The target was a DUF1971 domain-containing protein from Endozoicomonas, possibly a single domain of it.

Target sequence: MNSLPDHVMAYKKTPVFTQGSMPPGLLKTHKTKQGVWGVLSVLEGSVVFCPEQEDAKKIKLSAGDQWVIQPDQEHHLELDGLVSCYVEFYK

Starting binder sequence: MTDREAEEMVRILRRLYPEWLREEFGPDWERKVERIKRFLRRRYRKAARAGYYEYKGEESAAAFLFPDEFSFKKQ

Modelled complex:
């Protein structure tokens, strides 16, 4: 199930990123630290969430979509044209 | 992290994330560049010990924005 646990609370947001301001490190393999959840929210356009597990399927997220990033889950983002998005962190 | 790398990262952050600089160092952050460079070098050293992170210019910016949230794989 792709949802936040009931007990975590939001504590930080990224700036809104666009295709031009996306930190390049997020386009390469990274993960949230243990105990840190993220919620990726797409405001405009689209972006692809790519888990690093060999058989994992890529997930395209469009305006209005959200995706829960689990702690310690290795992934990267792929740009797919225009995007405005941000991550909110919970712990 | 070298002095040149810290100077480069300040330029990158000014260009891409000026609001983060203002929030972190205050509205007069441009008068504090040498202090900001020392802060970046200390933070970078701490993050690198945890993950053997190498400075890679613009790619490294996220490590300074979200040091407590993200771990980046060594490349």
């Amino acid at each position: 199930m792709n949802s936040l646990p009931d007990h975590v609370m939001a504590y930080k947001k990224t700036p809104v990123f666009t295709q031009g301001s996306m930190p390049p490190g997020l386009l390469k393999t990274h993960k949230t630290k243990q105990g840190v959840w993220g919620v990726l929210s797409v405001l405009e356009g689209s972006v692809v969430f790519c888990p690093e597990q060999e058989d994992a399927k890529k997930i395209k997220l469009s305006a209005g979509d959200q995706w829960v990033i689990q702690p310690d889950q290795e992934h990267h983002l792929e740009l797919d044209g225009l995007v405005s998005c941000y991550v909110e962190f919970y712990k | 992290m070298t002095d040149r790398e810290a100077e480069e990262m300040v330029r990158i952050l000014r260009r891409l994330y000026p609001e983060w600089l203002r929030e972190e160092f205050g509205p007069d952050w441009e008068r504090k560049v040498e202090r900001i460079k020392r802060f970046l070098r200390r933070r970078y050293r701490k993050a690198a010990r945890a993950g053997y992170y190498e400075y890679k210019g613009e790619e490294s910016a996220a490590a300074f924005l979200f040091p407590d949230e993200f771990s980046f794989k060594k490349q």

Every structure and binding outcome here was computed, and none was measured.

## Variant 1: P67R/E69A

P67R/E69A, in the binder's C-terminal loop, was predicted to diminish binding relative to the starting design. Binder E69 had formed a salt bridge with target K12, hydrogen-bonded to target Y11 and K33, and packed against target V36 and F89. The backbone of binder P67 had also bonded to target K33. Alanine cannot supply glutamate's charge or reach, but the variant had no reliable pose and neither substitution could be singled out.

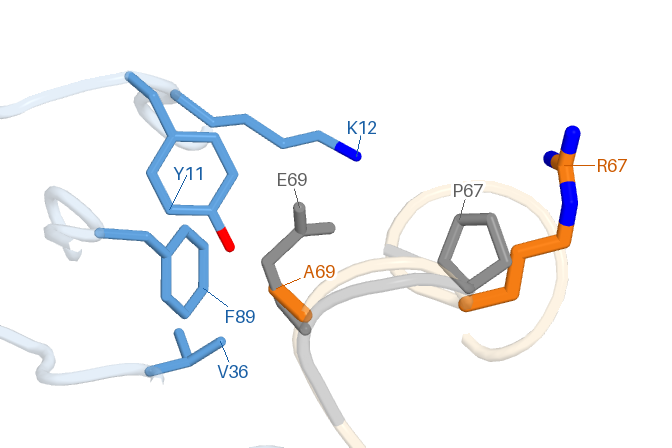
E69A and P67R with target Y11, K12, V36 and F89; old side chains are gray, new ones orange and target residues blue. Throughout, dashed lines are the polar contacts of just the one model drawn; the description keeps to bonds found in a majority of the models.

## Variant 2: E59Q

E59Q, in binder helix 4, left predicted affinity essentially unchanged. Glutamine still packed against target P24 but gave up the salt bridge to target K28, suggesting that this charge pair was dispensable. The starting design remained the current lead.

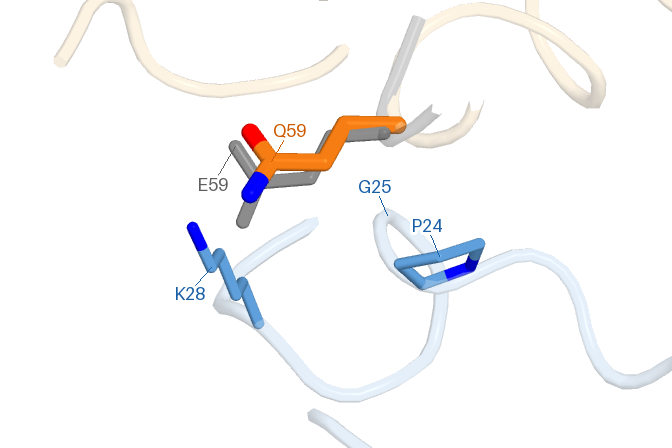
E59Q with target P24, G25 and K28.

## Variant 3: F64V/F70Y

F64V/F70Y produced a large predicted gain and became the current lead. Binder position 64, in helix 4, had no persistent target contact before or after. In the loop, binder Y70 kept phenylalanine's packing against target L26, H30, T32 and F89, a partly polar patch that could suit an aromatic ring with a hydroxyl.

Elsewhere, binder W20 gained contact with target P15, binder F66 traded target F17 for K12, and binder L65 lost its backbone hydrogen bond to target K12. Binder R43 now lay near that lysine's like charge. The gain could not be assigned to either substitution alone.

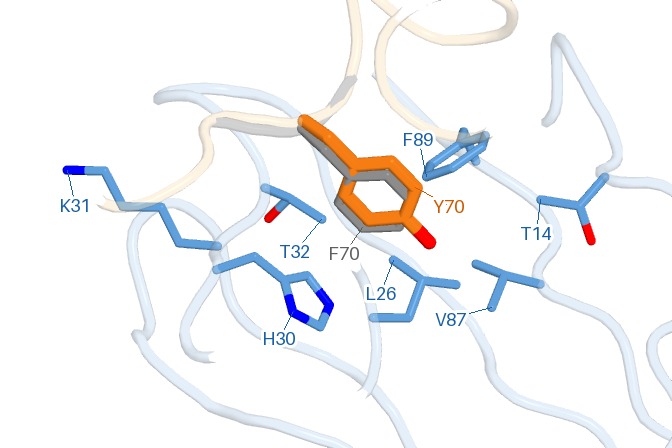
F70Y with target T14, L26, H30, K31, T32, V87 and F89.

## Variant 4: R43A

R43A, in binder helix 3, was predicted to bind much more weakly than the current lead. Alanine removed the positive charge near target K12, which might have been expected to help. However, binder Y17, A62 and F66 lost contact with target P15, P23 and K12, respectively, while F66 regained target F17. So small a side chain may have let the interface shift.

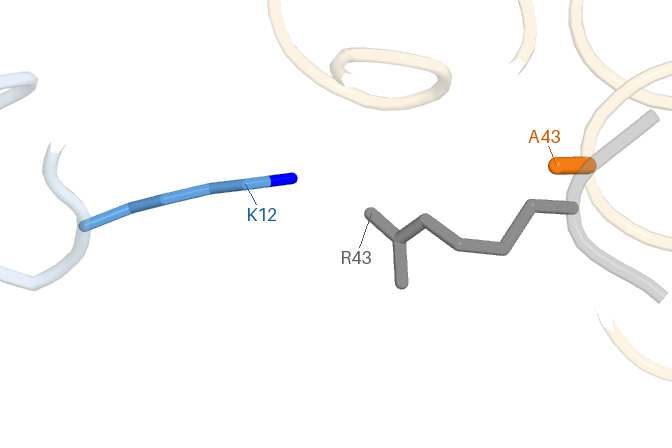
R43A with target K12.

## Variant 5: E69Q

Predicted affinity decreased sharply with E69Q. Glutamine preserved this loop position's packing and its hydrogen bonds to target Y11 and K33, losing only the salt bridge to target K12. Because the two side chains are nearly the same shape, the result pointed to the negative charge as important.

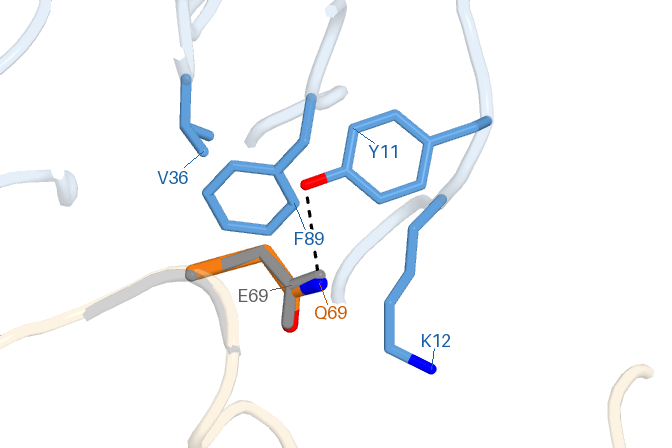
E69Q with target Y11, K12, V36 and F89.

## Variant 6: E59D

The predicted effect of E59D was negative. The shorter aspartate held the salt bridge to target K28 but no longer packed against target P24. Taken with the tolerated E59Q, this suggested that length mattered more than charge here. Aspartate is also less favorable in a helix.

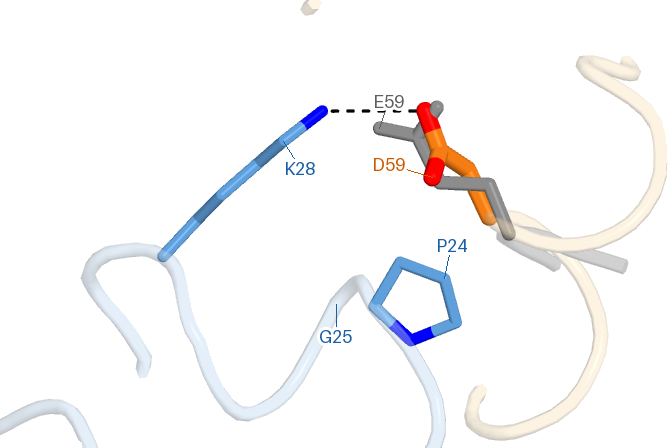
E59D with target P24, G25 and K28.

## Variant 7: L65F

L65F, in binder helix 4, brought a large predicted loss. Leucine had no lasting target contact in the current lead, whereas phenylalanine packed against target P15 and made a backbone hydrogen bond to target K12. These added contacts did not explain the loss, though the bulkier ring may have fitted poorly.

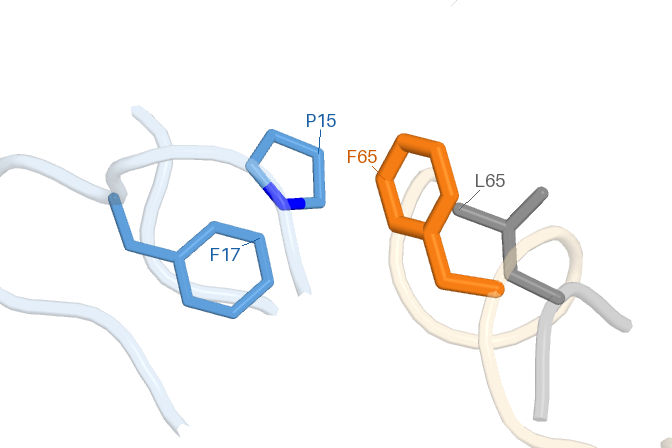
L65F with target P15 and F17.

## Variant 8: D68K/E69A

D68K/E69A was predicted to diminish binding severely. Binder D68 had only grazed target K33 and V36, while its loop neighbor E69 had paired with target K12. Removing both acids and adding a lysine plausibly made the loop a poor match for those target lysines, but the pose was too uncertain to confirm this.

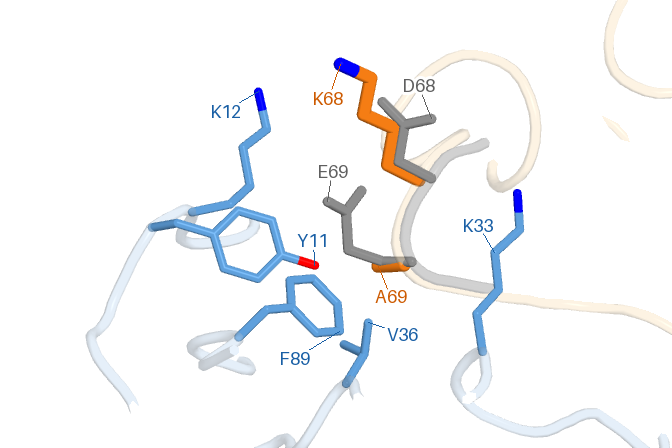
E69A and D68K with target Y11, K12, K33, V36 and F89.

## Variant 9: P67Y/F72S

The loop variant P67Y/F72S was predicted to bind far more weakly. Binder F72 had rested against target G25, L26 and H30, a surface that serine is too small to cover. Replacing binder P67 may also have loosened the backbone that bonded to target K33. No dependable pose emerged to test either idea.

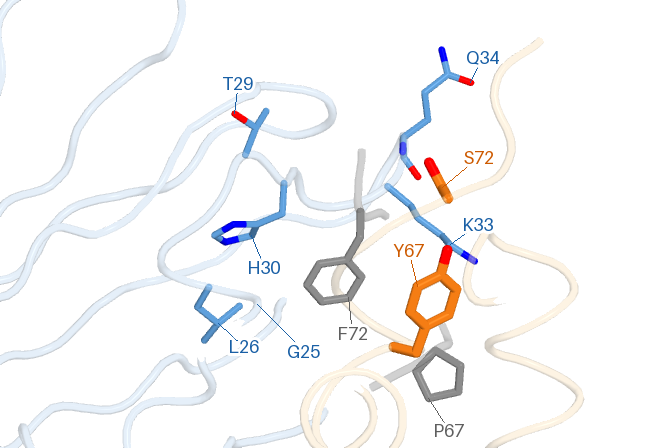
F72S and P67Y, laid onto the earlier design's pose, with target G25, L26, T29, H30, K33 and Q34.

## Variant 10: Y52R

Y52R, in a binder loop, had a strongly negative predicted effect. Neither side chain touched the target consistently, so the contacts offered no explanation. The tyrosine may have supported the binder's own fold.

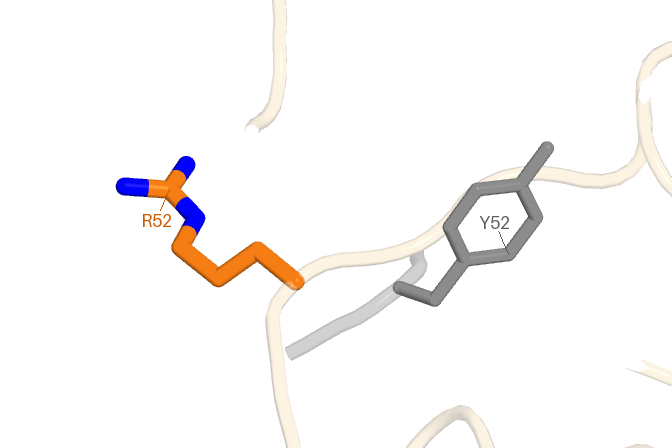
Y52R, with the old binder laid onto the new pose and no target residue close enough to draw.

## Variant 11: E69D/K73H

E69D/K73H, both in the C-terminal loop, gave a large predicted loss. Binder D69 kept the salt bridge to target K12 but fell short of target V36. Binder H73 gained packing and a hydrogen bond with target E74 while losing the backbone hydrogen bond to target T29. Binder Y17 and F66 also left target P15. Keeping an acid at position 69 was thus not enough, although either substitution could have been responsible.

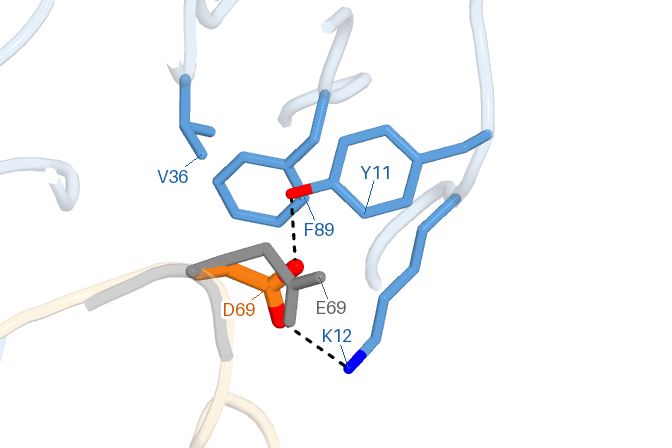
E69D with target Y11, K12, V36 and F89.

## Variant 12: K73Q

K73Q was predicted to diminish binding substantially. Glutamine retained both the packing and the backbone hydrogen bond with target T29, so local contacts did not account for the result. Farther away, binder W20 lost target P15. Lysine's charge may have helped, since it had paired with target E74 in the starting design, but that bridge was not seen in the current lead.

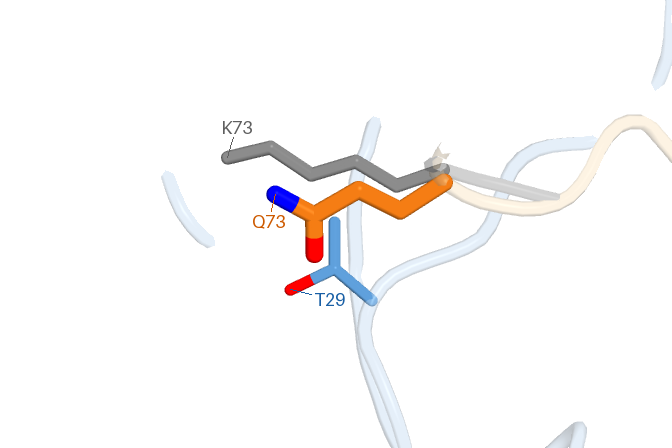
K73Q with target T29.

## Variant 13: A62G

With A62G, predicted affinity decreased greatly. The alanine, in binder helix 4, had packed against target P23 and L26, whereas glycine only brushed P23. Losing the methyl group probably left a gap in this hydrophobic contact and may have destabilized the helix. New packing between binder Q75 and target K28 did not compensate.

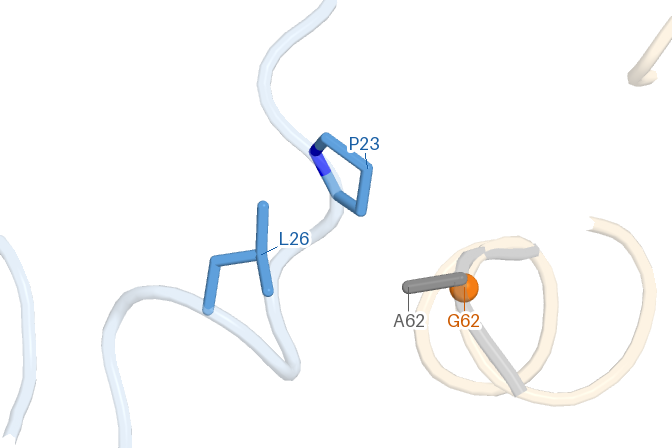
A62G with target P23 and L26.

## Variant 14: R43K/P67Y

R43K/P67Y was predicted to bind much more weakly. Binder K43 made no stable target contact, and Y67 lacked proline's backbone hydrogen bond to target K33. Binder F66 shifted from target K12 toward F17 and P23, while binder E59 and A62 lost target K28 and L26, respectively. Proline may have held the loop in shape, but its replacement was not tested alone.

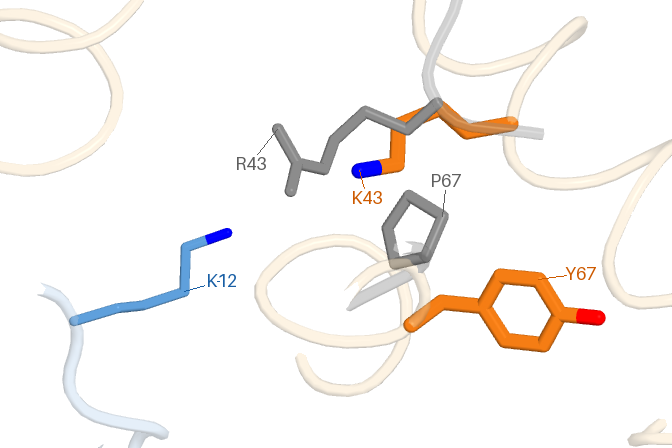
R43K and P67Y with target K12.

## Variant 15: R43H

R43H was predicted to boost binding and became the current lead. Histidine, usually uncharged, removed the like-charge encounter with target K12 without forming a contact of its own. Alanine had also removed that charge, so relief of repulsion could not be the whole explanation. Unlike alanine, histidine left the other contacts intact, perhaps because it retained enough bulk.

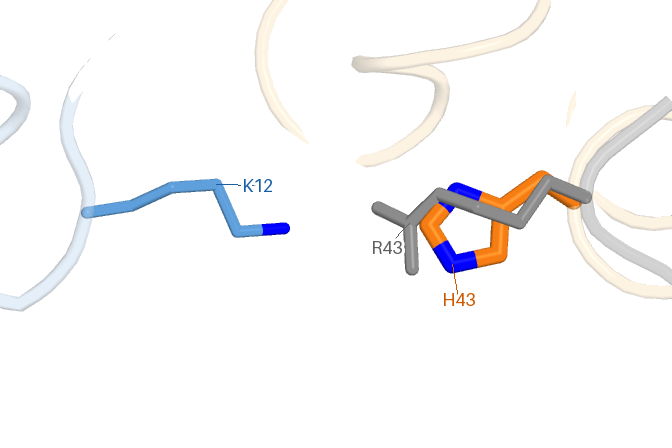
R43H with target K12.

## Variant 16: Y17F/F66L

A large predicted loss followed Y17F/F66L, which altered two binder loops. Binder Y17 had packed against target P15, F17 and S21 and hydrogen-bonded to the S21 backbone. Binder F66 had covered target K12, T14, P15 and F89. Losing the tyrosine hydroxyl and the broad ring at position 66 could each have mattered, but the complex could not be modelled with confidence.

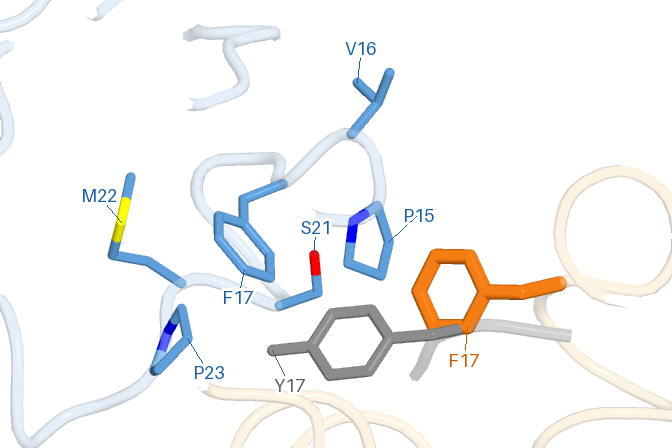
Binder Y17F with target P15, V16, F17, S21, M22 and P23.

## Variant 17: E59K/F72R

The predicted effect of E59K/F72R was strongly negative. Binder position 59 had paired with target K28 and now carried the same charge as that lysine. At binder position 72, a flexible cation replaced the ring that had packed against target G25, L26 and H30. Repulsion and lost packing were both plausible, though the pose was unresolved.

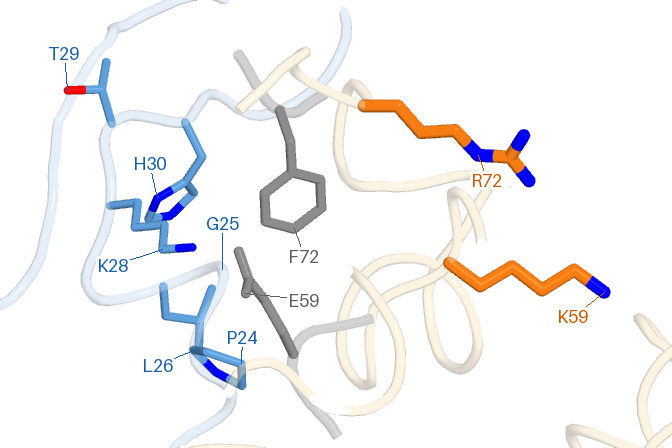
F72R and E59K with target P24, G25, L26, K28, T29 and H30.

## Variant 18: H43Q/A61L

Predicted affinity increased with H43Q/A61L, which became the current lead. In helix 4, binder L61 reached target P23, which alanine had not, adding hydrophobic packing against the proline ring. Binder Q43, like histidine, was neutral and stayed off the target. Binder E59 lost its packing against target P24, so that contact was apparently not essential. The leucine offered a plausible explanation, but the two contributions were not separated.

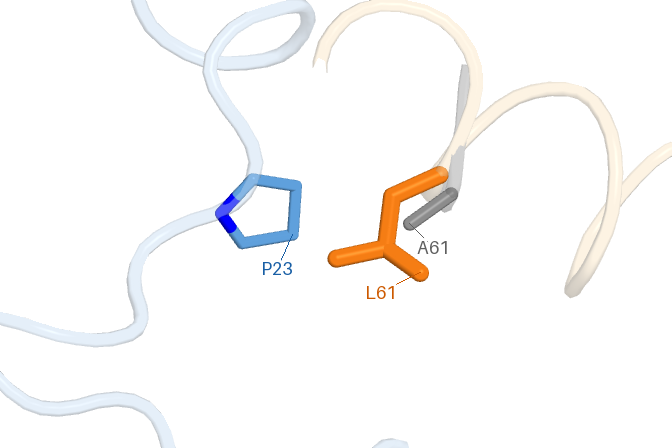
A61L with target P23.

## Variant 19: L16D/E69Y

L16D/E69Y was predicted to bind far more weakly than the current lead. In helix 1, binder D16 still touched target S21, as leucine had. Binder Y69 lost the salt bridge to target K12, the hydrogen bond to target Y11 and the packing against target V36, and binder F66 moved off target K12 and F89. This fitted the earlier results at position 69, although L16D may have contributed.

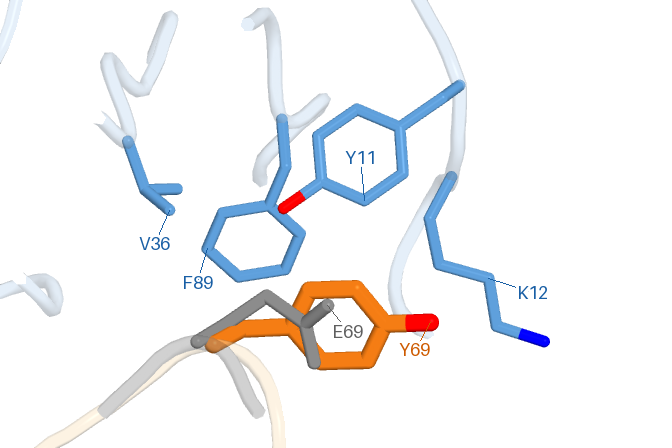
E69Y with target Y11, K12, V36 and F89.

## Final design and what the predictions favored

Variant 18 was the best design overall. It carried R43Q/A61L/F64V/F70Y relative to the start, had a confidently modelled interface and was predicted to bind much more tightly.

Final binder sequence: MTDREAEEMVRILRRLYPEWLREEFGPDWERKVERIKRFLRRQYRKAARAGYYEYKGEESLAAVLFPDEYSFKKQ

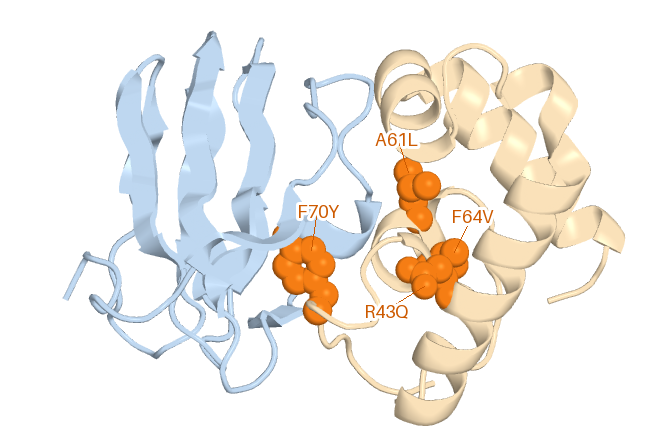
The final complex, with the target pale blue, the binder pale orange and side chains that differ from the start as orange spheres.

The predictions favored a binder whose C-terminal loop ran along the target through backbone hydrogen bonds to K31 and K33, with glutamate at position 69 pairing with target K12 and Y11. Every variant that replaced this glutamate fared worse, including the lone change to glutamine. Aromatic binder residues covered the surrounding surface: F66 at target T14, P15 and F89, Y70 at target L26, H30, T32 and F89, F72 at target G25, L26 and H30, and Y17 and W20 at target P15. Evidence for the individual rings, and for binder P67, came only from paired substitutions.

Target P23 and L26 suited aliphatic side chains on helix 4, with alanine at binder position 62 and leucine at 61. Position 59 accepted glutamate or glutamine, and position 43 did best with a neutral, polar side chain of medium size. The predictions argued against alanine at 43, aspartate at 59, glycine at 62, phenylalanine at 65 and substitution pairs that brought positive charge toward the target's lysines. They also favored keeping binder Y52 and K73, even though direct contacts did not explain their value.